Sequence changes in a nanobody against Leptolinea thioredoxin

The surface that the binder covers on thioredoxin from Leptolinea is largely nonpolar. Its centre is the loop G71, V72, M73, S74 and L75, with the helix residues M68 and Y70 on one side and W31 on the other. W31 lies next to the cysteine pair that gives thioredoxins their redox activity. T88, on a strand, offers a polar group at the edge.

The target sequence is: MSNVQFLQSADYAKKVEKSTRPVILDFGAEWCSPCKRLSPILENLAAEWTGKVDVFSVDADSSSDLVMRYGVMSLPTLVLIKSGKEVTRVVGLQNKEKLIAHFTPHL

The binder is a nanobody, a single antibody domain that binds mainly through three loops, CDR1 to CDR3. The starting sequence, which serves as the first reference, is: EVQLVESGGGLVQPGGSLRLSCAASGGTISNSIVGWFRQAPGKEREFVAAIEVGDGSTAYADSVKGRFTISADNSKNTAYLQMNSLKPEDTAVYYCAKRSLYAGADWGQGTLVTVSS

This is the structural model for those sequences.
């Protein structure tokens, strides 16, 4: 069972905007080699953060509305959202330790 | 590789207006997403506005909705940010970015906007 499920644009309001927990959106694409390397790292983090942080993948090719909404200019990009607002983001491939260090102060 | 040059920044009083320009060379902005970002001292760079130049779709950060308008002129290979009803919290270096076809982005050097009495 994956700890990081794909988010469809139709589910954004319910699963992200109205969520009571922090949400991380992982913007990526099938053609994005660094995104593929990020996936297992993010699955690991999502498992560690079960019940604390919801983590979803967003396909940048099929969810152009979300790409535009958050101004995602390069892939991968991780966006942390709390109470419907972006709090911080990480651009590019990063290792697990750097992701923990970056996001933890904001959770 | 596209080169982006921002212009139009300056000092303005609260409630005032400025128009920023982002001129592209070495490539076209047509069929691409162009965005504006800003970075205030001591803060992370934040998203301001974006336009998908091909179809004209736009998006704005909540903090600027109703006050800022992004546009593009393909014949001049230039994107614009019209900033109205400026507030002191809009003070920042404003950067223009163009989304690359291959996961990266092209960035300008930035133009300073100061909103102060």
């Amino acid at each position: 069972m994956s700890n990081v499920q794909f988010l469809q644009s139709a589910d954004y309001a319910k699963k992200v905007e109205k969520s009571t927990r922090p949400v991380i959106l992982d913007f990526g694409a099938e053609w994005c080699s660094p995104c593929k390397r990020l996936s297992p790292i993010l699955e690991n983090l999502a498992a560690e953060w079960t019940g604390k942080v919801d983590v979803f993948s967003v396909d940048a090719d099929s969810s152009s509305d979300l790409v535009m909404r958050y101004g995602v200019m390069s892939l991968p990009t991780l966006v942390l959202i709390k109470s419907g607002k972006e709090v911080t983001r990480v651009v590019g491939l990063q290792n697990k330790e750097k992701l923990i260090a970056h996001f933890t102060p904001h959770l | 590789e596209v080169q982006l040059v921002e212009s139009g920044g300056g000092l303005v009083q609260p409630g005032g207006s400025l128009r920023l320009s982002c001129a592209a060379s070495g490539g076209t902005i047509s069929n691409s997403i162009v965005g504006w970002f800003r970075q205030a001292p001591g803060k992370e760079r934040e998203f301001v506005a974006a336009i998908e130049v091909g179809d004209g779709s736009t998006a704005y950060a909540d903090s600027v909705k109703g006050r800022f308008t992004i546009s593009a002129d393909n014949s001049k290979n230039t994107a614009y940010l019209q900033m109205n009803s400026l507030k002191p919290e809009d003070t920042a270096v404003y950067y223009c970015a163009k989304r690359s076809l291959y996961a990266g982005a092209d960035w300008g050097q930035g133009t300073l906007v100061t909103v102060s009495s």

Residues are numbered sequentially along each chain. In the starting model, the binder's I33 (CDR1) contacts M68 and M73, and A50, E52 and A59 (CDR2) all contact M68. In CDR3, A97, R99 and A105 meet M73, while A103 touches W31 and pairs with L75 backbone to backbone. The framework residues F37 and F47 cover G71, with F37 also reaching M73 and F47 reaching Y70, and E44 hydrogen-bonds to T88. All structures and effects described here are computed; none has been measured. Each candidate is compared with the reference of the moment, and a candidate predicted to be better becomes the new reference.

The first candidate carries R99H in CDR3. Against the target, the R99H variant is predicted to perform far worse than the reference, which is retained. R99 lies against M73 of the target; with H99 the model finds no reliable placement, so no new contacts can be read. One possible reason is that a compact ring replaces a long, flexible chain.

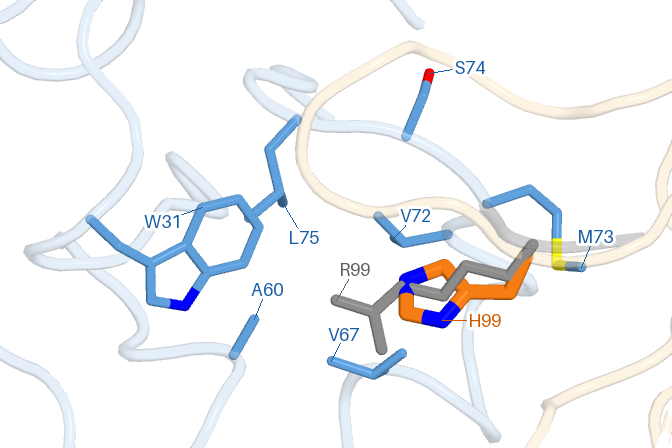
Close-up of R99H, with the old side chain in gray, the new one in orange and target residues, including W31, V72, M73 and L75, in blue. In every panel, a dashed line is a polar contact in that particular model; the discussion ignores those that don't recur across predictions.

The next candidate carries E52V in CDR2. With E52V, the binder is probably far weaker than the reference, which stays unchanged. E52 contacts M68 of the target, and the V52 model has no dependable pose. The replacement removes a negative charge, which may matter near a target surface that includes the positively charged R69, though no direct contact between the two is seen.

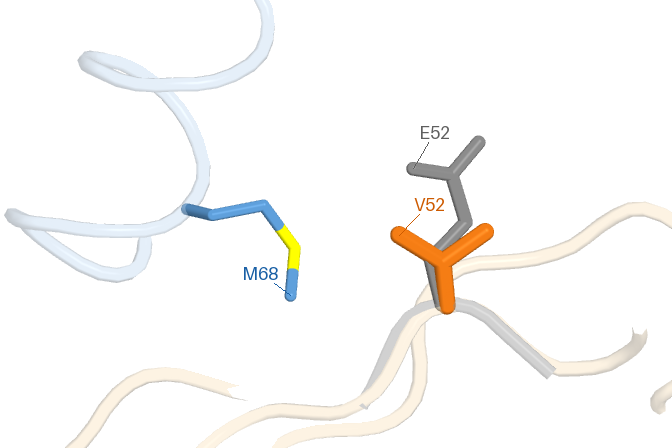
Close-up of E52V, the variant laid onto the earlier design's pose, with target residue M68.

A103F is a replacement in CDR3. Under A103F, predicted affinity for the target goes up, and this candidate becomes the reference. A103 touches W31 and shares a backbone hydrogen bond with L75. F103 contacts both W31 and L75, but that hydrogen bond is no longer seen, and I33 loses its contact with M73. The larger aromatic side chain probably compensates by offering more nonpolar surface to W31 and L75.

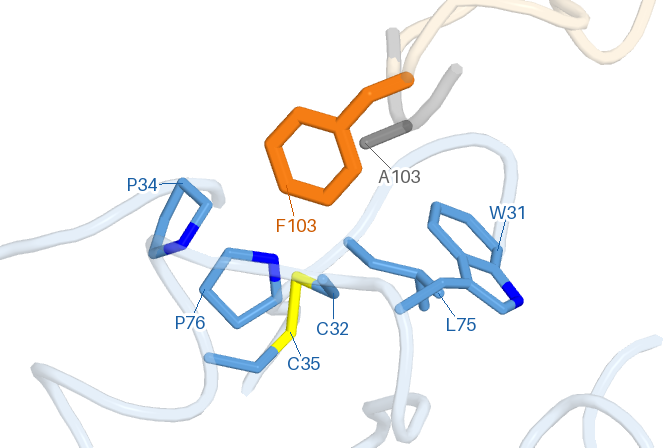
Close-up of A103F, with target residues including W31, C32, C35 and L75.

G104Y changes the neighbouring CDR3 position. For the G104Y variant, binding is expected to be far weaker than the reference's, so the reference does not change. G104 only grazes M73 and S74 of the target, and the model cannot place the Y104 variant with confidence. A large side chain probably does not fit where glycine had none.

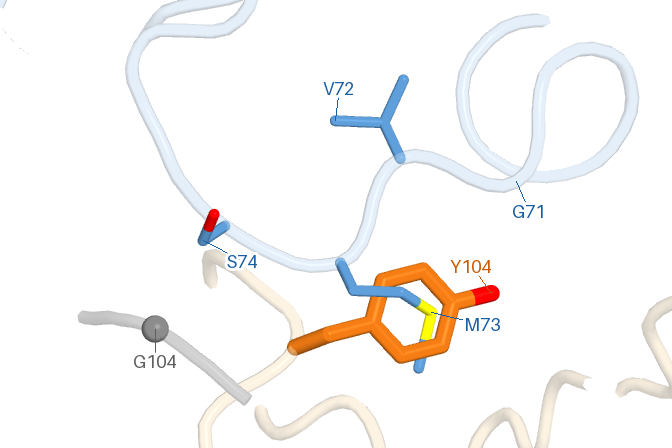
Close-up of G104Y, the variant laid onto the earlier design's pose, with target residues G71, V72, M73 and S74.

I33M is a replacement in CDR1. Against the target, the I33M variant is predicted to perform better than the reference, and it takes over that role. I33 contacts only M68 at this stage; M33 contacts M68 and also G71. Elsewhere, the binder's D62 gains a contact with K85, a pairing of opposite charges. The longer, flexible methionine probably suits this nonpolar patch by covering more of it.

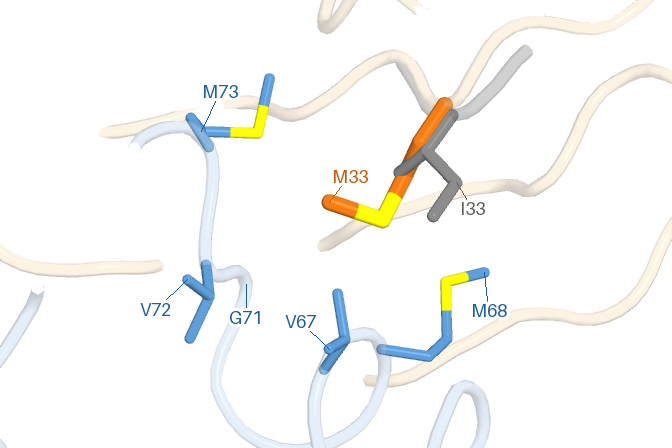
Close-up of I33M, with target residues V67, M68, G71, V72 and M73.

G35I also falls in CDR1. With G35I, the binder is probably much weaker than the reference, which is kept. G35 makes only slight contact with M73 of the target, and the I35 variant yields no trustworthy pose. The added bulk is a likely cause, since glycine leaves space that isoleucine would fill.

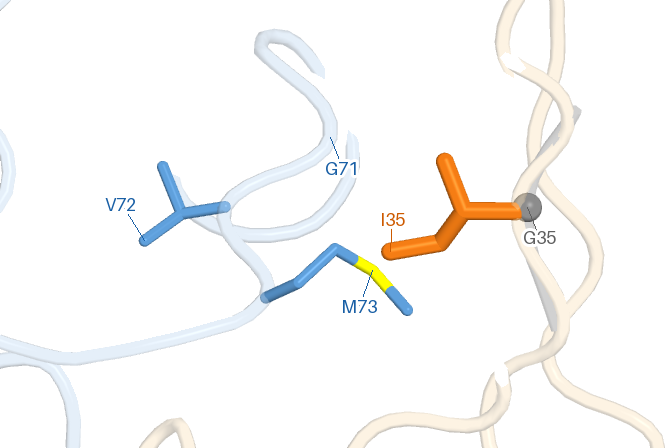
Close-up of G35I, the variant laid onto the earlier design's pose, with target residues G71, V72 and M73.

A105L enlarges a small nonpolar side chain in CDR3. Under A105L, predicted affinity for the target drops sharply, and the reference stands. A105 lies at the margin of M73, and with L105 the modelled complex is too uncertain to interpret. Leucine keeps the nonpolar character of alanine, so size is the more likely problem.

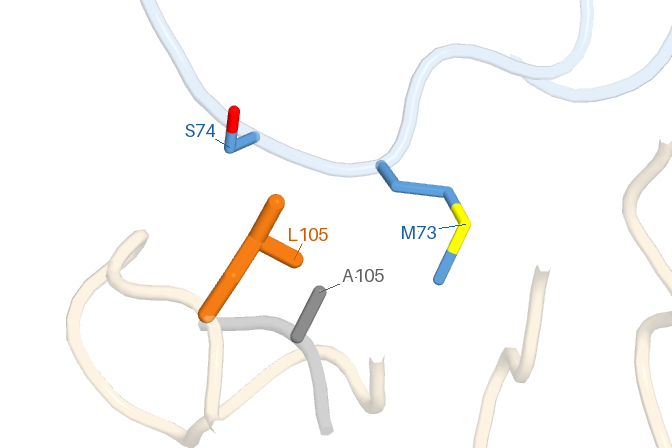
Close-up of A105L, with target residues M73 and S74.

M33L revisits the CDR1 position that now holds methionine. For the M33L variant, binding is expected to be weaker than the reference's, and M33 is retained. M33 contacts M68 and G71; L33 keeps M68, loses G71 and gains M73. A59 also gains R69, and Y102 gains W31. These contacts do not explain the poorer prediction, since more are gained than lost.

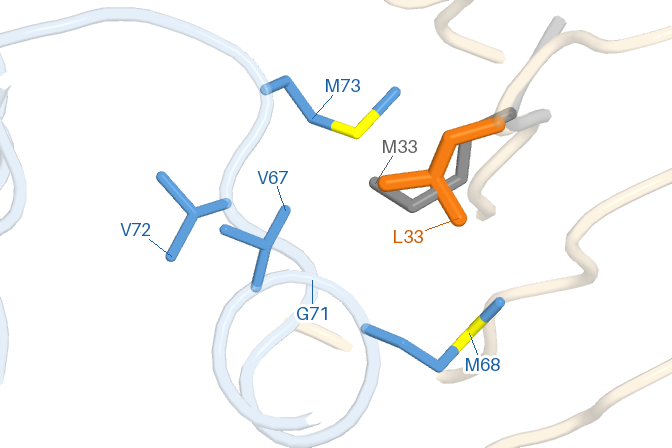
Close-up of M33L, with target residues V67, M68, G71, V72 and M73.

R99Q returns to the CDR3 position that faces M73. Against the target, the R99Q variant is predicted to perform better than the reference, and it becomes the new one. Q99 keeps the contact with M73, and its side chain adds a hydrogen bond to the backbone of V72. M33 gains V67, A59 gains R69 and A97 gains M73, whereas F103 loses W31, A60 and V67. The new hydrogen bond probably helps: glutamine is polar and uncharged, and still long enough to lie against M73.

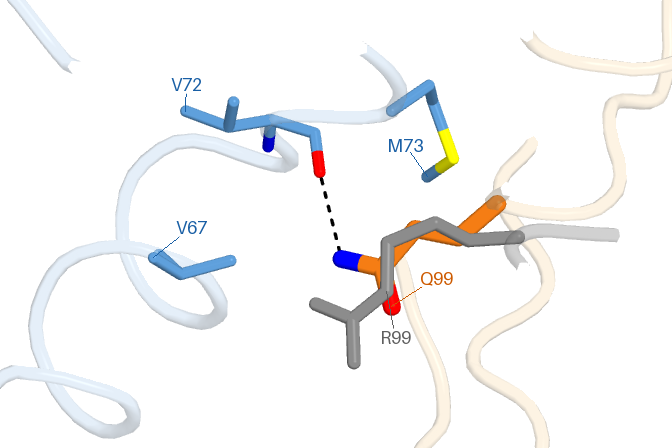
Close-up of R99Q, with target residues V67, V72 and M73.

L101S replaces a nonpolar CDR3 side chain with a small polar one. With L101S, the binder is probably weaker than the reference, which remains in place. L101 contacts W31, S74 and L75 of the target, while S101 retains only a faint contact with W31. Also lost are M33's contact with V67, A59's with R69, and the backbone hydrogen bond between S100 and M73. Serine probably offers too little nonpolar surface here.

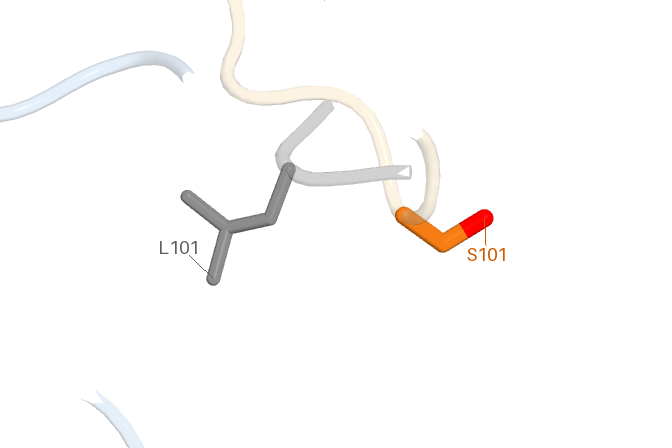
Close-up of L101S, the old binder laid onto the new pose.

K98G removes a long, charged side chain from CDR3. Under K98G, predicted affinity for the target falls steeply, and the reference is unchanged. K98 makes only marginal contact with M73, so the contacts do not account for the size of the effect. The G98 model has no reliable pose to consult; glycine's extra backbone freedom may unsettle the loop.

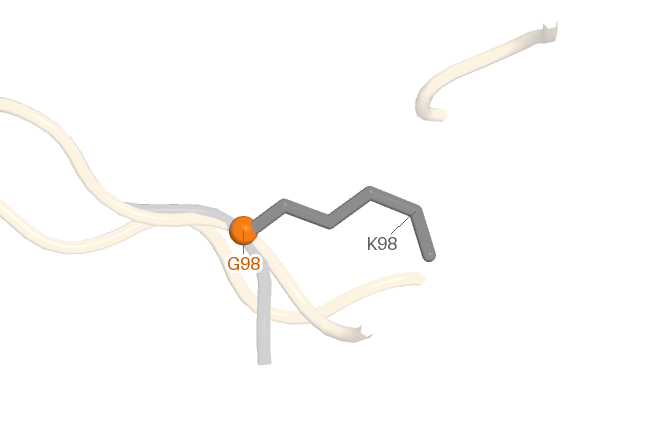
Close-up of K98G, the variant laid onto the earlier design's pose.

G35L places another branched nonpolar side chain at position 35 in CDR1. For the G35L variant, binding is expected to be far weaker than the reference's, and G35 is kept. L35 does contact G71 and M73, while S57 gains M68 and W107 gains M73. In exchange, M33 loses M73, A59 loses R69, and E44 loses its hydrogen bond to T88. The bulkier side chain probably disturbs contacts around it, at a cost its own contacts do not repay.

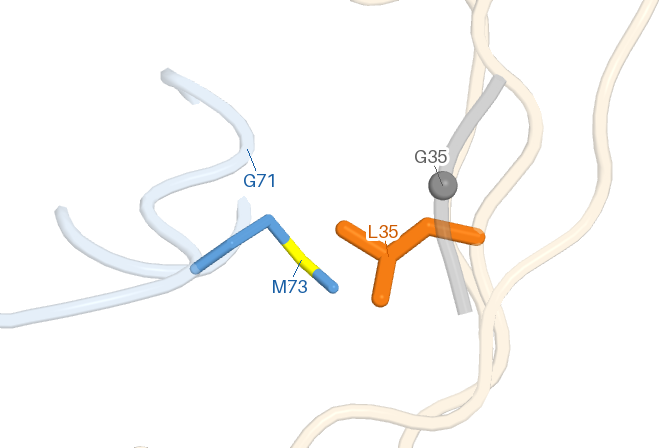
Close-up of G35L, with target residues G71 and M73.

M33L is tried again, now alongside Q99. Against the target, the M33L variant is predicted to perform about as well as the reference, so M33 is not replaced. M33 contacts V67, M68, G71 and M73; L33 keeps only M68 and M73. Both side chains are nonpolar and similar in size, which may be why the lost contacts cost so little.

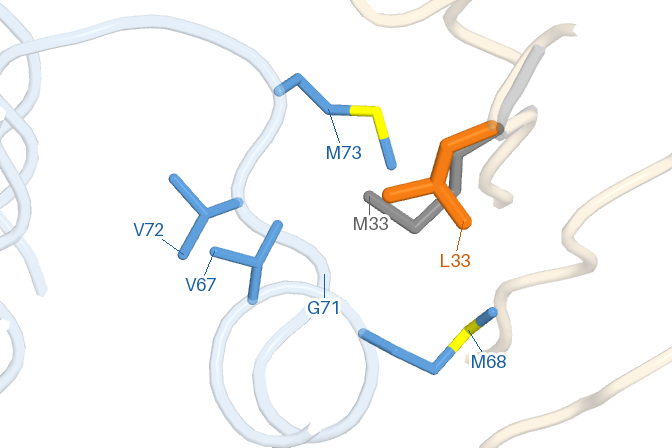
Close-up of M33L, with target residues V67, M68, G71, V72 and M73.

A105F puts an aromatic ring at position 105 in CDR3. With A105F, the binder is probably far weaker than the reference, which is retained. A105 contacts M73 of the target, but the F105 variant has no pose that can be trusted. As with leucine at this position, excess size is the likely difficulty.

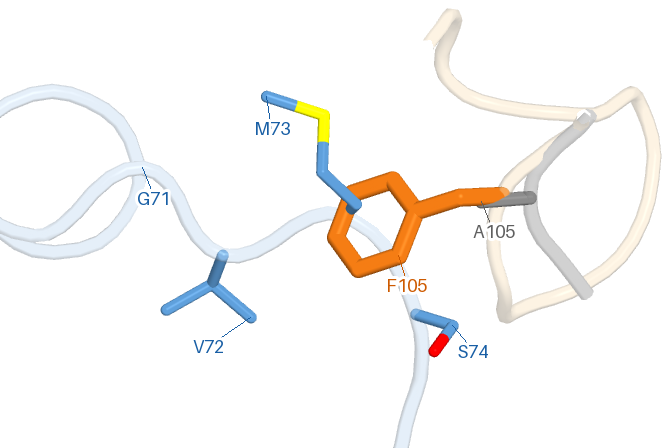
Close-up of A105F, the variant laid onto the earlier design's pose, with target residues G71, V72, M73 and S74.

A59V is a modest enlargement in CDR2. Under A59V, predicted affinity for the target goes down, and A59 stays. V59 keeps both of alanine's contacts, M68 and R69. Elsewhere, F37 gains R89 and F47 loses Y70. The slightly larger side chain may shift the binder enough to cost that aromatic contact.

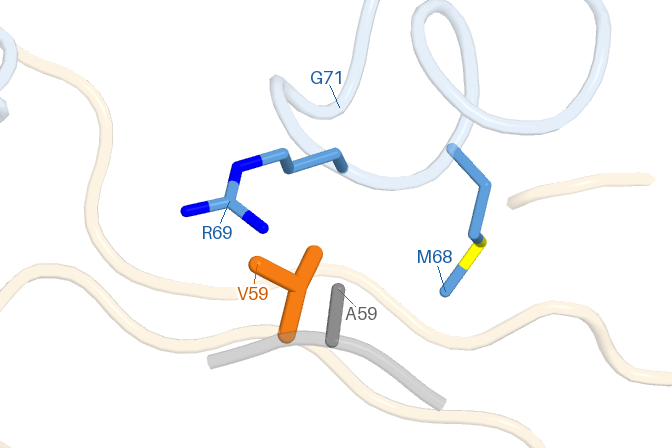
Close-up of A59V, with target residues M68, R69 and G71.

A97T introduces a hydroxyl group in CDR3. For the A97T variant, binding is expected to be weaker than the reference's, and A97 is kept. T97 still contacts M73 of the target; F37 gains R89, while E52 loses M68. A more polar side chain probably gains little beside nonpolar M73.

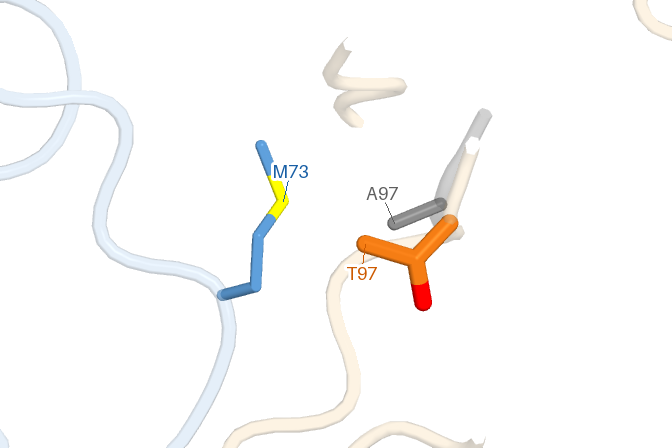
Close-up of A97T, with target residue M73.

The best design overall is therefore the reference established by R99Q, which combines A103F + I33M + R99Q. It is predicted to bind far better than the starting design, and its modelled interface is confident. Its sequence is: EVQLVESGGGLVQPGGSLRLSCAASGGTISNSMVGWFRQAPGKEREFVAAIEVGDGSTAYADSVKGRFTISADNSKNTAYLQMNSLKPEDTAVYYCAKQSLYFGADWGQGTLVTVSS

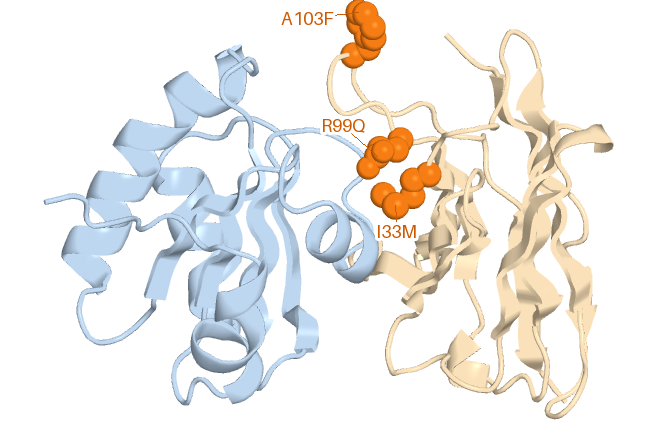
The whole final complex, with the target in pale blue, the binder in pale orange and the side chains that differ from the start as orange spheres.

Taken together, the predictions favor a binder that covers the M68 to L75 stretch and W31 with nonpolar side chains, and adds a few well-placed polar contacts. At position 33, a flexible nonpolar side chain suits M68 and its neighbours; methionine is preferred to isoleucine, while leucine is predicted to be worse in one background and equivalent in another. Position 101 favors leucine over serine against W31, S74 and L75. Position 103 favors phenylalanine over alanine, although many of its contacts disappear once Q99 is present, so its value in the final design is less certain.

Position 99 favors glutamine, which reaches the backbone of V72 while lying against M73; arginine is predicted to be weaker there, and histidine much weaker than arginine. E52 is best kept in preference to valine, and K98 in preference to glycine, though the contacts explain neither preference fully. E44 supplies a polar contact to T88 and was not varied.

Close to M73, space appears limited. The predictions favor glycine at positions 35 and 104 and alanine at 105, where every larger side chain tried is far worse. Alanine is also favored at 59 and 97, where valine and threonine, respectively, carry a smaller penalty. For this target, the main things to avoid are bulk at these tight positions and the loss of nonpolar surface facing W31 and L75.